# Side-chain replacements in a minibinder against the YcgL domain-containing protein WN56_02940

Target, WN56_02940 from Gammaproteobacteria: MYCAIYRSKKKEGTYLYLAEKDKFDDVPEALMNSFGQPEFAMMINLDKRDKLAVVDINKVKQSLQSDGFFVQLPPPPDAALQAIRNKNEKL

Starting binder, 68 residues: SERERKRLIYTYQLIMLIDFFQDTAKDFYNKLKNNGGKISKEKTELYMRELLEIYNEIVEVYKKLASQ

The predicted pose of the binder on its target:
Amino acid sequence: MYCAIYRSKKKEGTYLYLAEKDKFDDVPEALMNSFGQPEFAMMINLDKRDKLAVVDINKVKQSLQSDGFFVQLPPPPDAALQAIRNKNEKL
Amino acid sequence: SERERKRLIYTYQLIMLIDFFQDTAKDFYNKLKNNGGKISKEKTELYMRELLEIYNEIVEVYKKLASQ
Repeated sequence: MYCAIYRSKKKEGTYLYLAEKDKFDDVPEALMNSFGQPEFAMMINLDKRDKLAVVDINKVKQSLQSDGFFVQLPPPPDAALQAIRNKNEKL
Repeated sequence: SERERKRLIYTYQLIMLIDFFQDTAKDFYNKLKNNGGKISKEKTELYMRELLEIYNEIVEVYKKLASQ
């Protein structure tokens, strides 16, 4: 499964994944308004991946299959900082 | 702080993009290895384009991080 990934200038750190390049028909209008003008970034092949570093690949695949899109939000700052601190303090 | 928040966001983006790059490069390597080094010109160009796209995004995100 290939997907097209778009970046948002308006919502820094947010990426929009589409099951089909340039097919925004299935993306809710409110989401597109919040996301802003999408800028194409890359094509990614998901078929040979078991994991993604920052997002659950199964959720991505499921959303692309059921909805035609997936939105990747940046991690909330407090939660990300806490996770980093917890790992470092165990050393 | 807003500066620290942006740095964290861009760092997480870089980790994601480096993972994409590494996986695409590994897939390309495995294709070469498994096919006795034979891979079509079309598939080679597709891999190179995908790697270039990911690289360009890495550069853009790094520029944002470096400006913080």

The site combined a largely nonpolar strand surface of the target, including Y2, I5, Y15 and F40 to I44, with neighboring loops carrying L52 to V54 and P74 to P77. Charged target residues bordered it, R7 and E12 in one region and K48 and R49 in another. The starting binder met this site with two helices, helix 1 contributing residues from L8 to K31 and helix 2 those from E50 to E57.

All structures and effects on binding were computed predictions, and none was measured. Each trial was made from and compared with the reference, the best design up to that point. Replacements always refer to the binder.

## Polar contacts with the target loop and strands

In trial 1, D19A came out behind the starting design in the prediction. D19, on helix 1, had formed a salt bridge with target R49 and a hydrogen bond to the backbone of target A53, against which it also rested. Alanine can make neither polar interaction, which probably accounted for the loss, although the variant could not be placed reliably on the target.

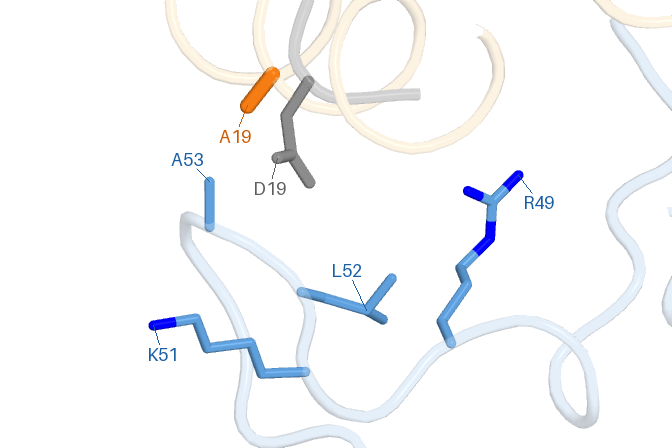
D19A beside target R49, L52 and A53, with the old side chain in gray, the new one in orange and the target residues in blue. These views use one predicted model apiece and draw its polar contacts as dashes; a bond that most other predictions lack is treated as absent in the text.

Trial 2 tested D19W, which fell far behind in the prediction. Tryptophan likewise removed the carboxylate that had engaged target R49 and A53, and it added a bulky ring beside the loop. Crowding may explain why it fared worse than alanine, but no dependable structure was available to show this.

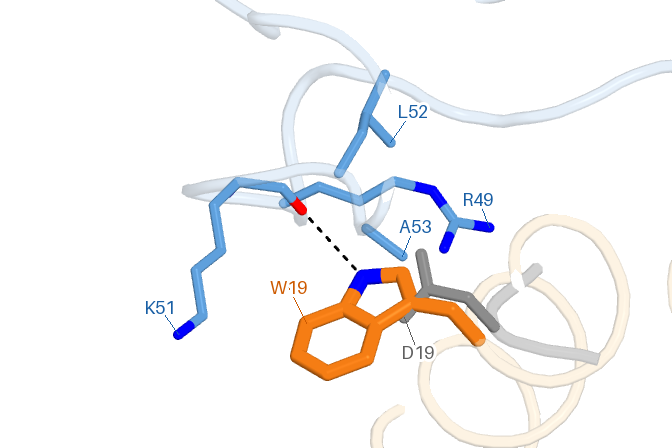
D19W with target R49, K51, L52 and A53.

E57F, in trial 3, was expected to hurt binding severely. From helix 2, E57 had paired with target R7, hydrogen-bonded to target Y15 and lain against both that tyrosine and target M42. Phenylalanine could in principle cover the nonpolar surface, but it offers no partner for the arginine's charge or the tyrosine's hydroxyl comparable to a carboxylate. Its own contacts remained undetermined.

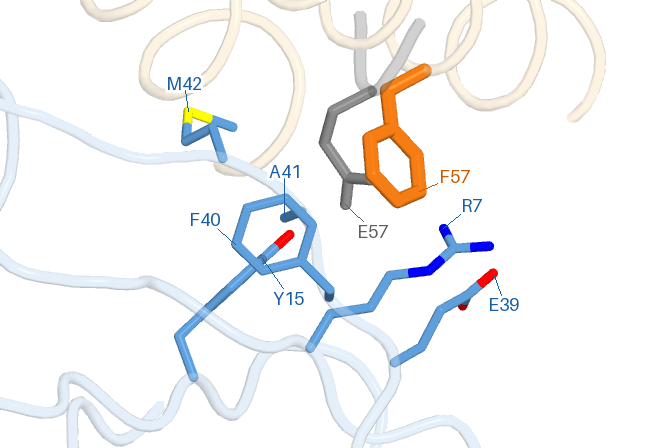
E57F with target R7, Y15, F40 and M42.

In trial 4, E53I came out behind in the prediction. E53, also on helix 2, had laid its side chain across target F40 and M42 while accepting a hydrogen bond from the backbone of target M43. The variant's binding geometry was uncertain. A plausible reading was that isoleucine, although suited to nonpolar neighbors, left that backbone group without a partner.

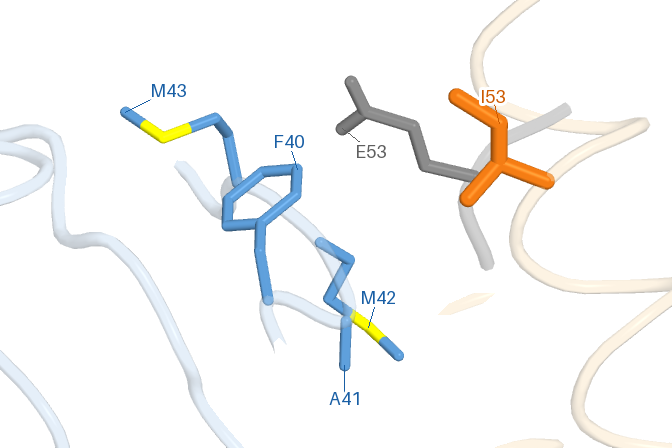
E53I beside the target strand from F40 to M43.

Trial 5 combined Y12L+L17Y+E50W and finished far behind in the prediction. In the reference, binder Y12 had covered target V54 and P75, binder L17 had touched target M42, and binder E50 had leaned on and hydrogen-bonded to target Y2. The variant traded an aromatic ring for a smaller side chain at the first position and introduced large rings at the others. It gave no trustworthy complex, and the loss could not be assigned to any one replacement. The starting design remained the reference.

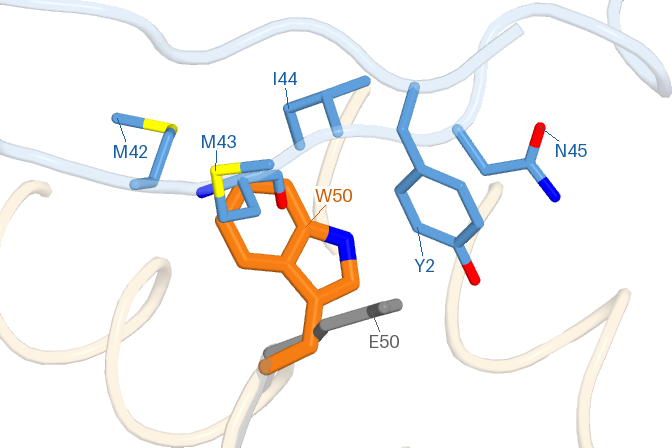
E50W near target Y2, M43 and I44, with the variant laid onto the earlier design's pose.

## Helix 2 along the target strands

E60R, in trial 6, came out ahead in the prediction and became the reference. E60 had made no steady contact with the target, whereas the arginine lay against target R7. This brought like charges close together, so the local contact did not readily explain the gain. Elsewhere, binder F20 gained a backbone hydrogen bond with target R49, and binder D27 reached target K48. Binder E50 settled against target I44 and lost its hydrogen bond to target Y2. The benefit may have come from these wider adjustments.

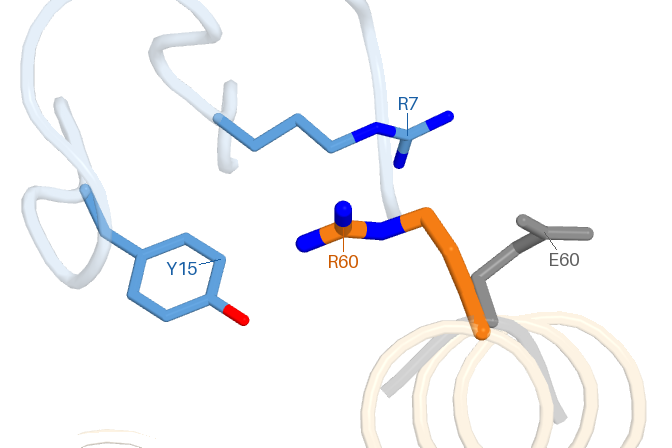
E60R with target R7 and Y15.

Trial 7 introduced E57Y, which was expected to hurt greatly. Tyrosine has a hydroxyl capable of hydrogen bonding, but it lacks the charge with which E57 had held target R7, and it needs more room beside target Y15 and M42. The model did not settle on an arrangement for this variant. Evidently a polar tip on an aromatic ring was no substitute for glutamate.

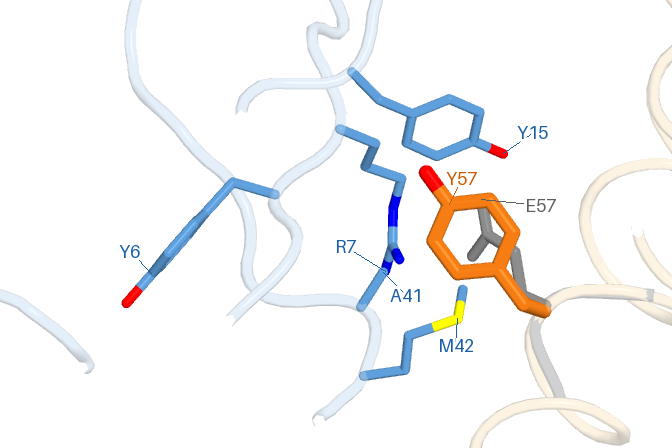
E57Y near target R7, Y15 and M42, with the variant superimposed on the earlier design's pose.

In trial 8, E50M came out far ahead in the prediction and was carried forward with E60R. In the reference, E50 had touched target I44 and formed a salt bridge with target R49. Methionine instead nestled against target Y2 and M43, a surface likely to suit a flexible, uncharged chain better than a carboxylate.

Target R49 now paired with binder D19, as it had in the starting design, suggesting that E50 had competed for it. Hydrogen bonds also appeared from binder Q13 to target E12 and from binder D27 to target N45. The gain came despite the loss of binder Y10's hydrogen bond to target E12 and of binder F20's contacts with target R49 and L52.

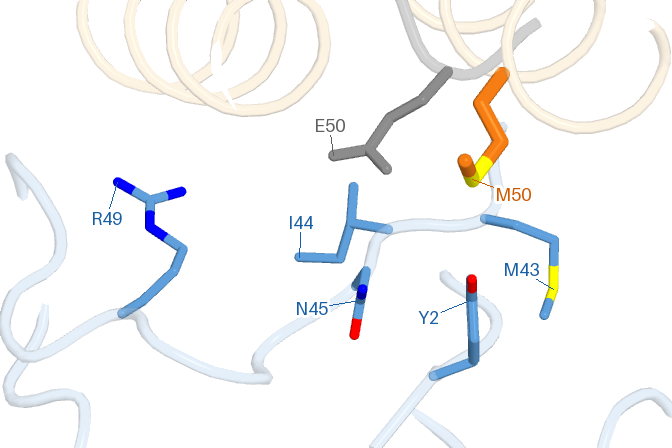
E50M with target Y2, M43, I44 and R49.

Trial 9 repeated E57F on the new reference, and it again came out far behind in the prediction, with no reliable placement. The replacements at positions 50 and 60 thus did not appear to make the bonds from binder E57 to target R7 and Y15 dispensable.

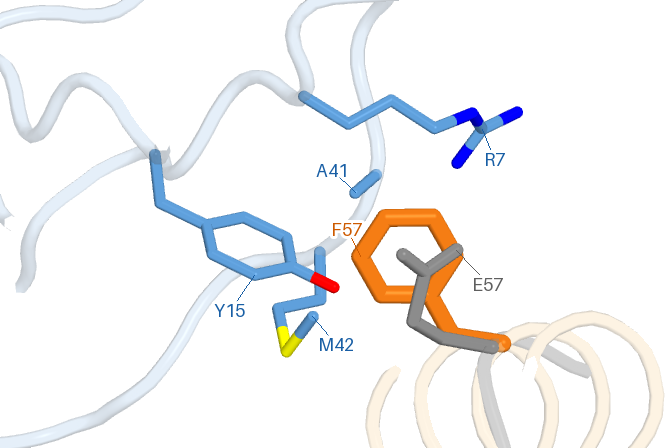
E57F near target R7, Y15 and M42, with the variant overlaid on the earlier design's pose.

## Contacts around target R49, V54 and Y15

D23P, in trial 10, was expected to hurt substantially. D23, on helix 1, had formed a salt bridge with target R49, and proline kept only a nonpolar contact with that residue. Binder D19 also lost its salt bridge to the same arginine and its close fit against target A53, while binder D27 shifted from target N45 to K48. Proline lacks the backbone hydrogen that a helix uses for bonding, so local distortion was a likely contributor beyond the lost charge.

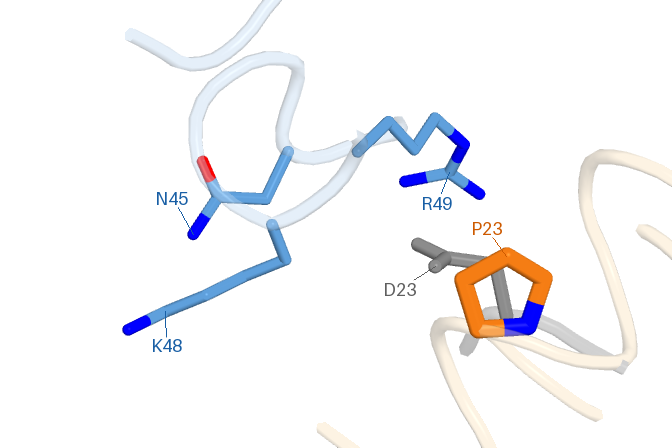
D23P with target N45, K48 and R49.

In trial 11, Y12K landed far behind in the prediction. The binder's tyrosine had lain over target V54 and P75 and, in this reference, hydrogen-bonded to the backbone of that valine. The lysine's contacts could not be established, but a positive charge may have been poorly accommodated on this nonpolar patch.

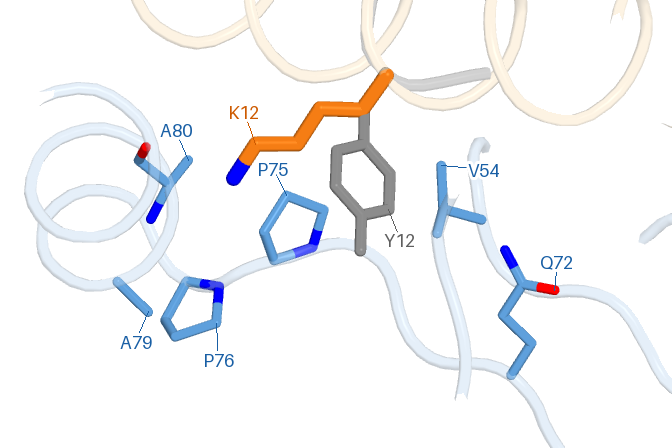
Y12K near target V54, Q72 and P75, with the variant laid onto the earlier design's pose.

Q13V came out behind in the prediction in trial 12. Valine preserved the glutamine's contact from helix 1 with target G13 and Y15, but could not reproduce its hydrogen bonds to target E12 and Y15. Salt bridges from binder D19 to target R49 and from binder R60 to target E12 also disappeared. New contacts, including a hydrogen bond from binder Y10 to target E12, did not compensate. The position seemed to need a polar group as well as a good fit.

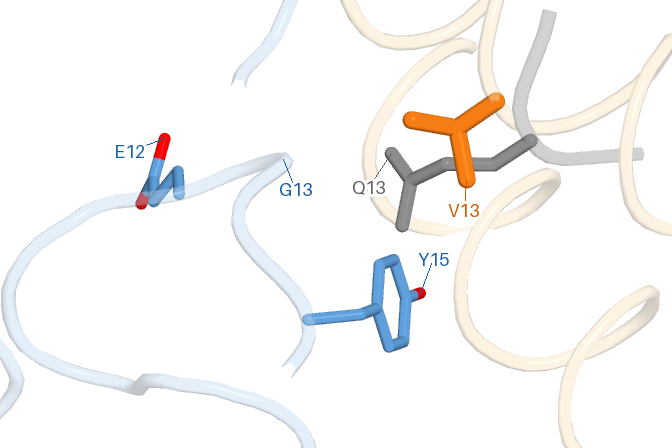
Q13V with target E12, G13 and Y15.

Trial 13 made the replacement E57D, which was expected to hurt markedly. Aspartate retains glutamate's charge on a chain shorter by one carbon, yet the complex was no longer predicted with confidence. Together with the aromatic replacements, this suggested that position 57 needed both a carboxylate and the reach to bring it to target R7 and Y15.

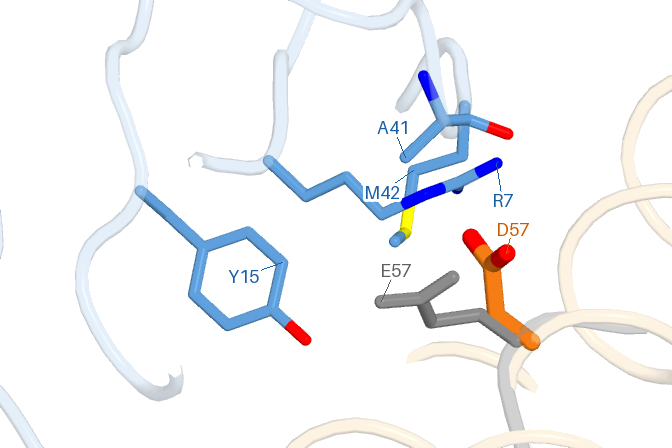
E57D near target R7, Y15 and M42, with the variant superimposed on the earlier design's pose.

D19I, in trial 14, came out far behind in the prediction. Isoleucine still touched target A53, but the hydrogen bond to its backbone and the salt bridge with target R49 were gone. The adjacent binder F20 drew away from target I5 and M42, and binder Q13 lost its bond to target E12. Small, branched and aromatic residues had now all fared worse at position 19, pointing to the aspartate's polar bonds as the important feature.

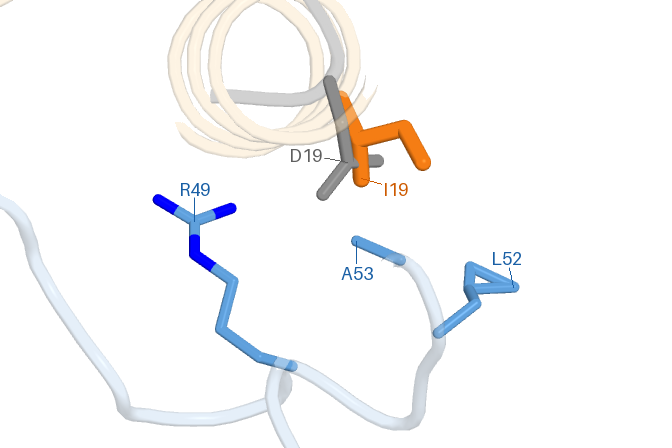
D19I with target R49, L52 and A53.

In trial 15, M16Y was expected to hurt considerably. Tyrosine kept the methionine's contacts with target Y15 and V54 and added a hydrogen bond to target Q72. Farther along helix 1, however, binder D19 lost its salt bridge with target R49 and its fit against target A53, and binder D27 released target N45. The rigid ring may have shifted the helix, gaining a local bond at the expense of more valuable contacts.

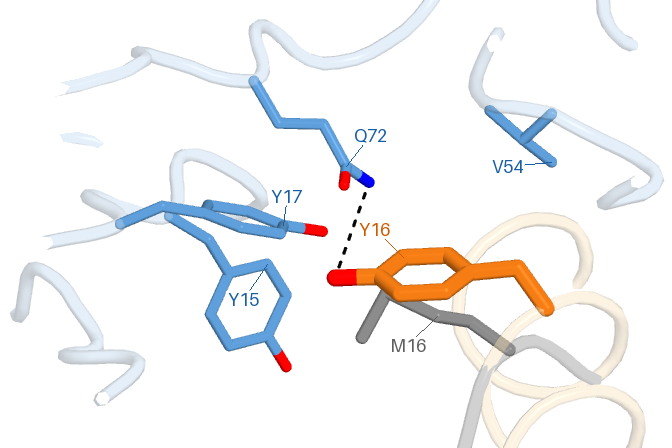
M16Y with target Y15, Y17, V54 and Q72.

## The flanking loops and the nonpolar center

Trial 16 combined Y12T+D23G+K31D, which came out ahead in the prediction, and all three helix 1 replacements entered the reference. Threonine maintained contact with target V54 and P75 without the tyrosine's backbone hydrogen bond. Glycine gave up the salt bridge from position 23 and only grazed target R49, although binder D19 gained a backbone hydrogen bond with that arginine. Binder K31 had scarcely reached target N45, whereas D31 formed a salt bridge with target K48.

The charge reversal was an attractive explanation, since binder K31 had sat near the like charge of target K48 in the starting design. No variant isolated it, however, and any of the three replacements could have helped or merely been tolerated.

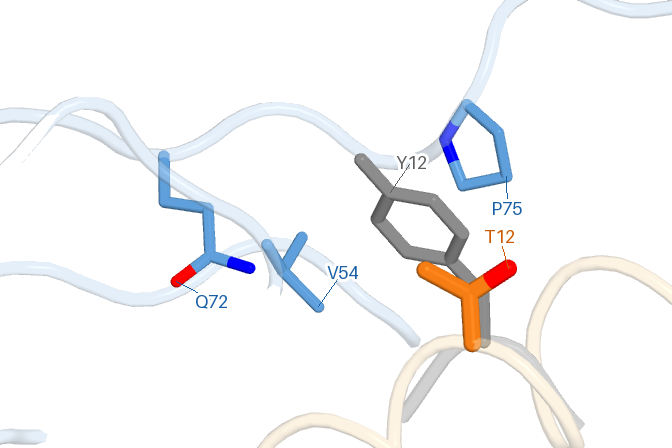
Y12T with target V54, Q72 and P75.

In trial 17, M16R+L17F+M50E fell behind in the prediction. Arginine at position 16 kept target V54 but exchanged target Y15 for Q72, while phenylalanine at position 17 touched target Y15 as well as M42. Glutamate at position 50 retained target I44 but lost target Y2 and M43, and the salt bridge from binder D19 to target R49 broke. The result was consistent with a preference for methionine at position 50, although the three effects could not be separated.

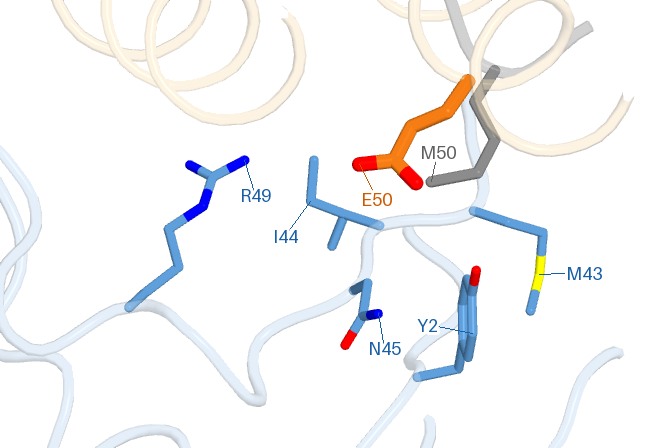
M50E with target Y2, M43, I44 and R49.

I9W+F20W+I54F, in trial 18, was expected to hurt severely. Binder I9 had contacted target E12 and P74, binder F20 had sat among target I5, M42, I44 and L52, and binder I54 had also met target M42. Every replacement added bulk, and the variant had no well-defined position on the target. Overfilling of the interface was plausible, but no single residue could be held responsible.

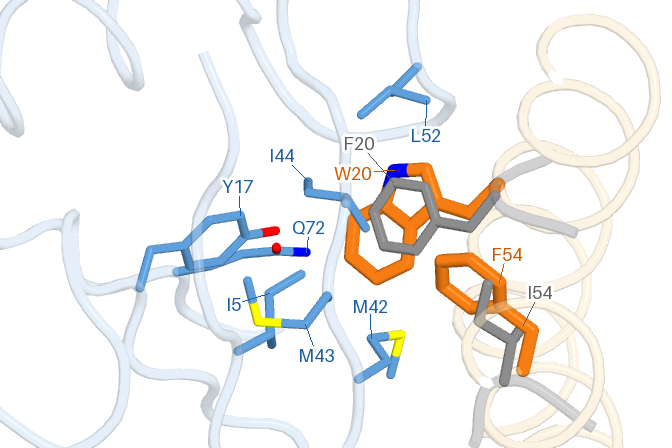
F20W and I54F with target I5, M42, I44 and L52.

## The interface as a whole

The best design was that of trial 16, which carried Y12T+D23G+K31D+E50M+E60R and came out far ahead of the starting design in the prediction.

Final binder: SERERKRLIYTTQLIMLIDFFQGTAKDFYNDLKNNGGKISKEKTELYMRMLLEIYNEIVRVYKKLASQ

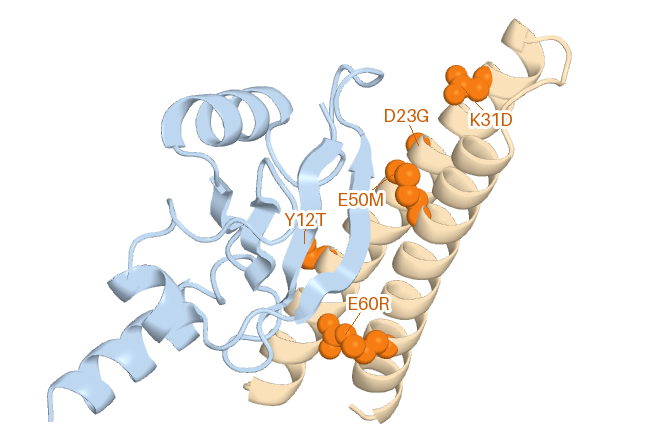
The whole final complex, with the target in pale blue, the binder in pale orange and the side chains that differ from the start as orange spheres.

The predictions favored a nonpolar center bordered by precisely placed polar groups. The clearest preferences were for aspartate at binder position 19, engaging target R49 and the A53 backbone, and glutamate at position 57, reaching target R7 and Y15. Binder Q13 and E53, which both made hydrogen bonds, were preferred to the branched nonpolar residues tried. Methionine was favored at position 50, against target Y2, M43 and I44, and at position 16, against target Y15 and V54. Binder L17, F20 and I54 completed the center around target M42, although none was varied alone.

At the margins, the predictions favored arginine at position 60, which paired with target E12 in the final complex, and supported binder T12, G23 and D31 as a set. They argued against lysine at position 12, proline within helix 1, larger aromatic residues in the center, and any replacement that removed the carboxylate at position 19 or removed or shortened the acidic side chain at position 57.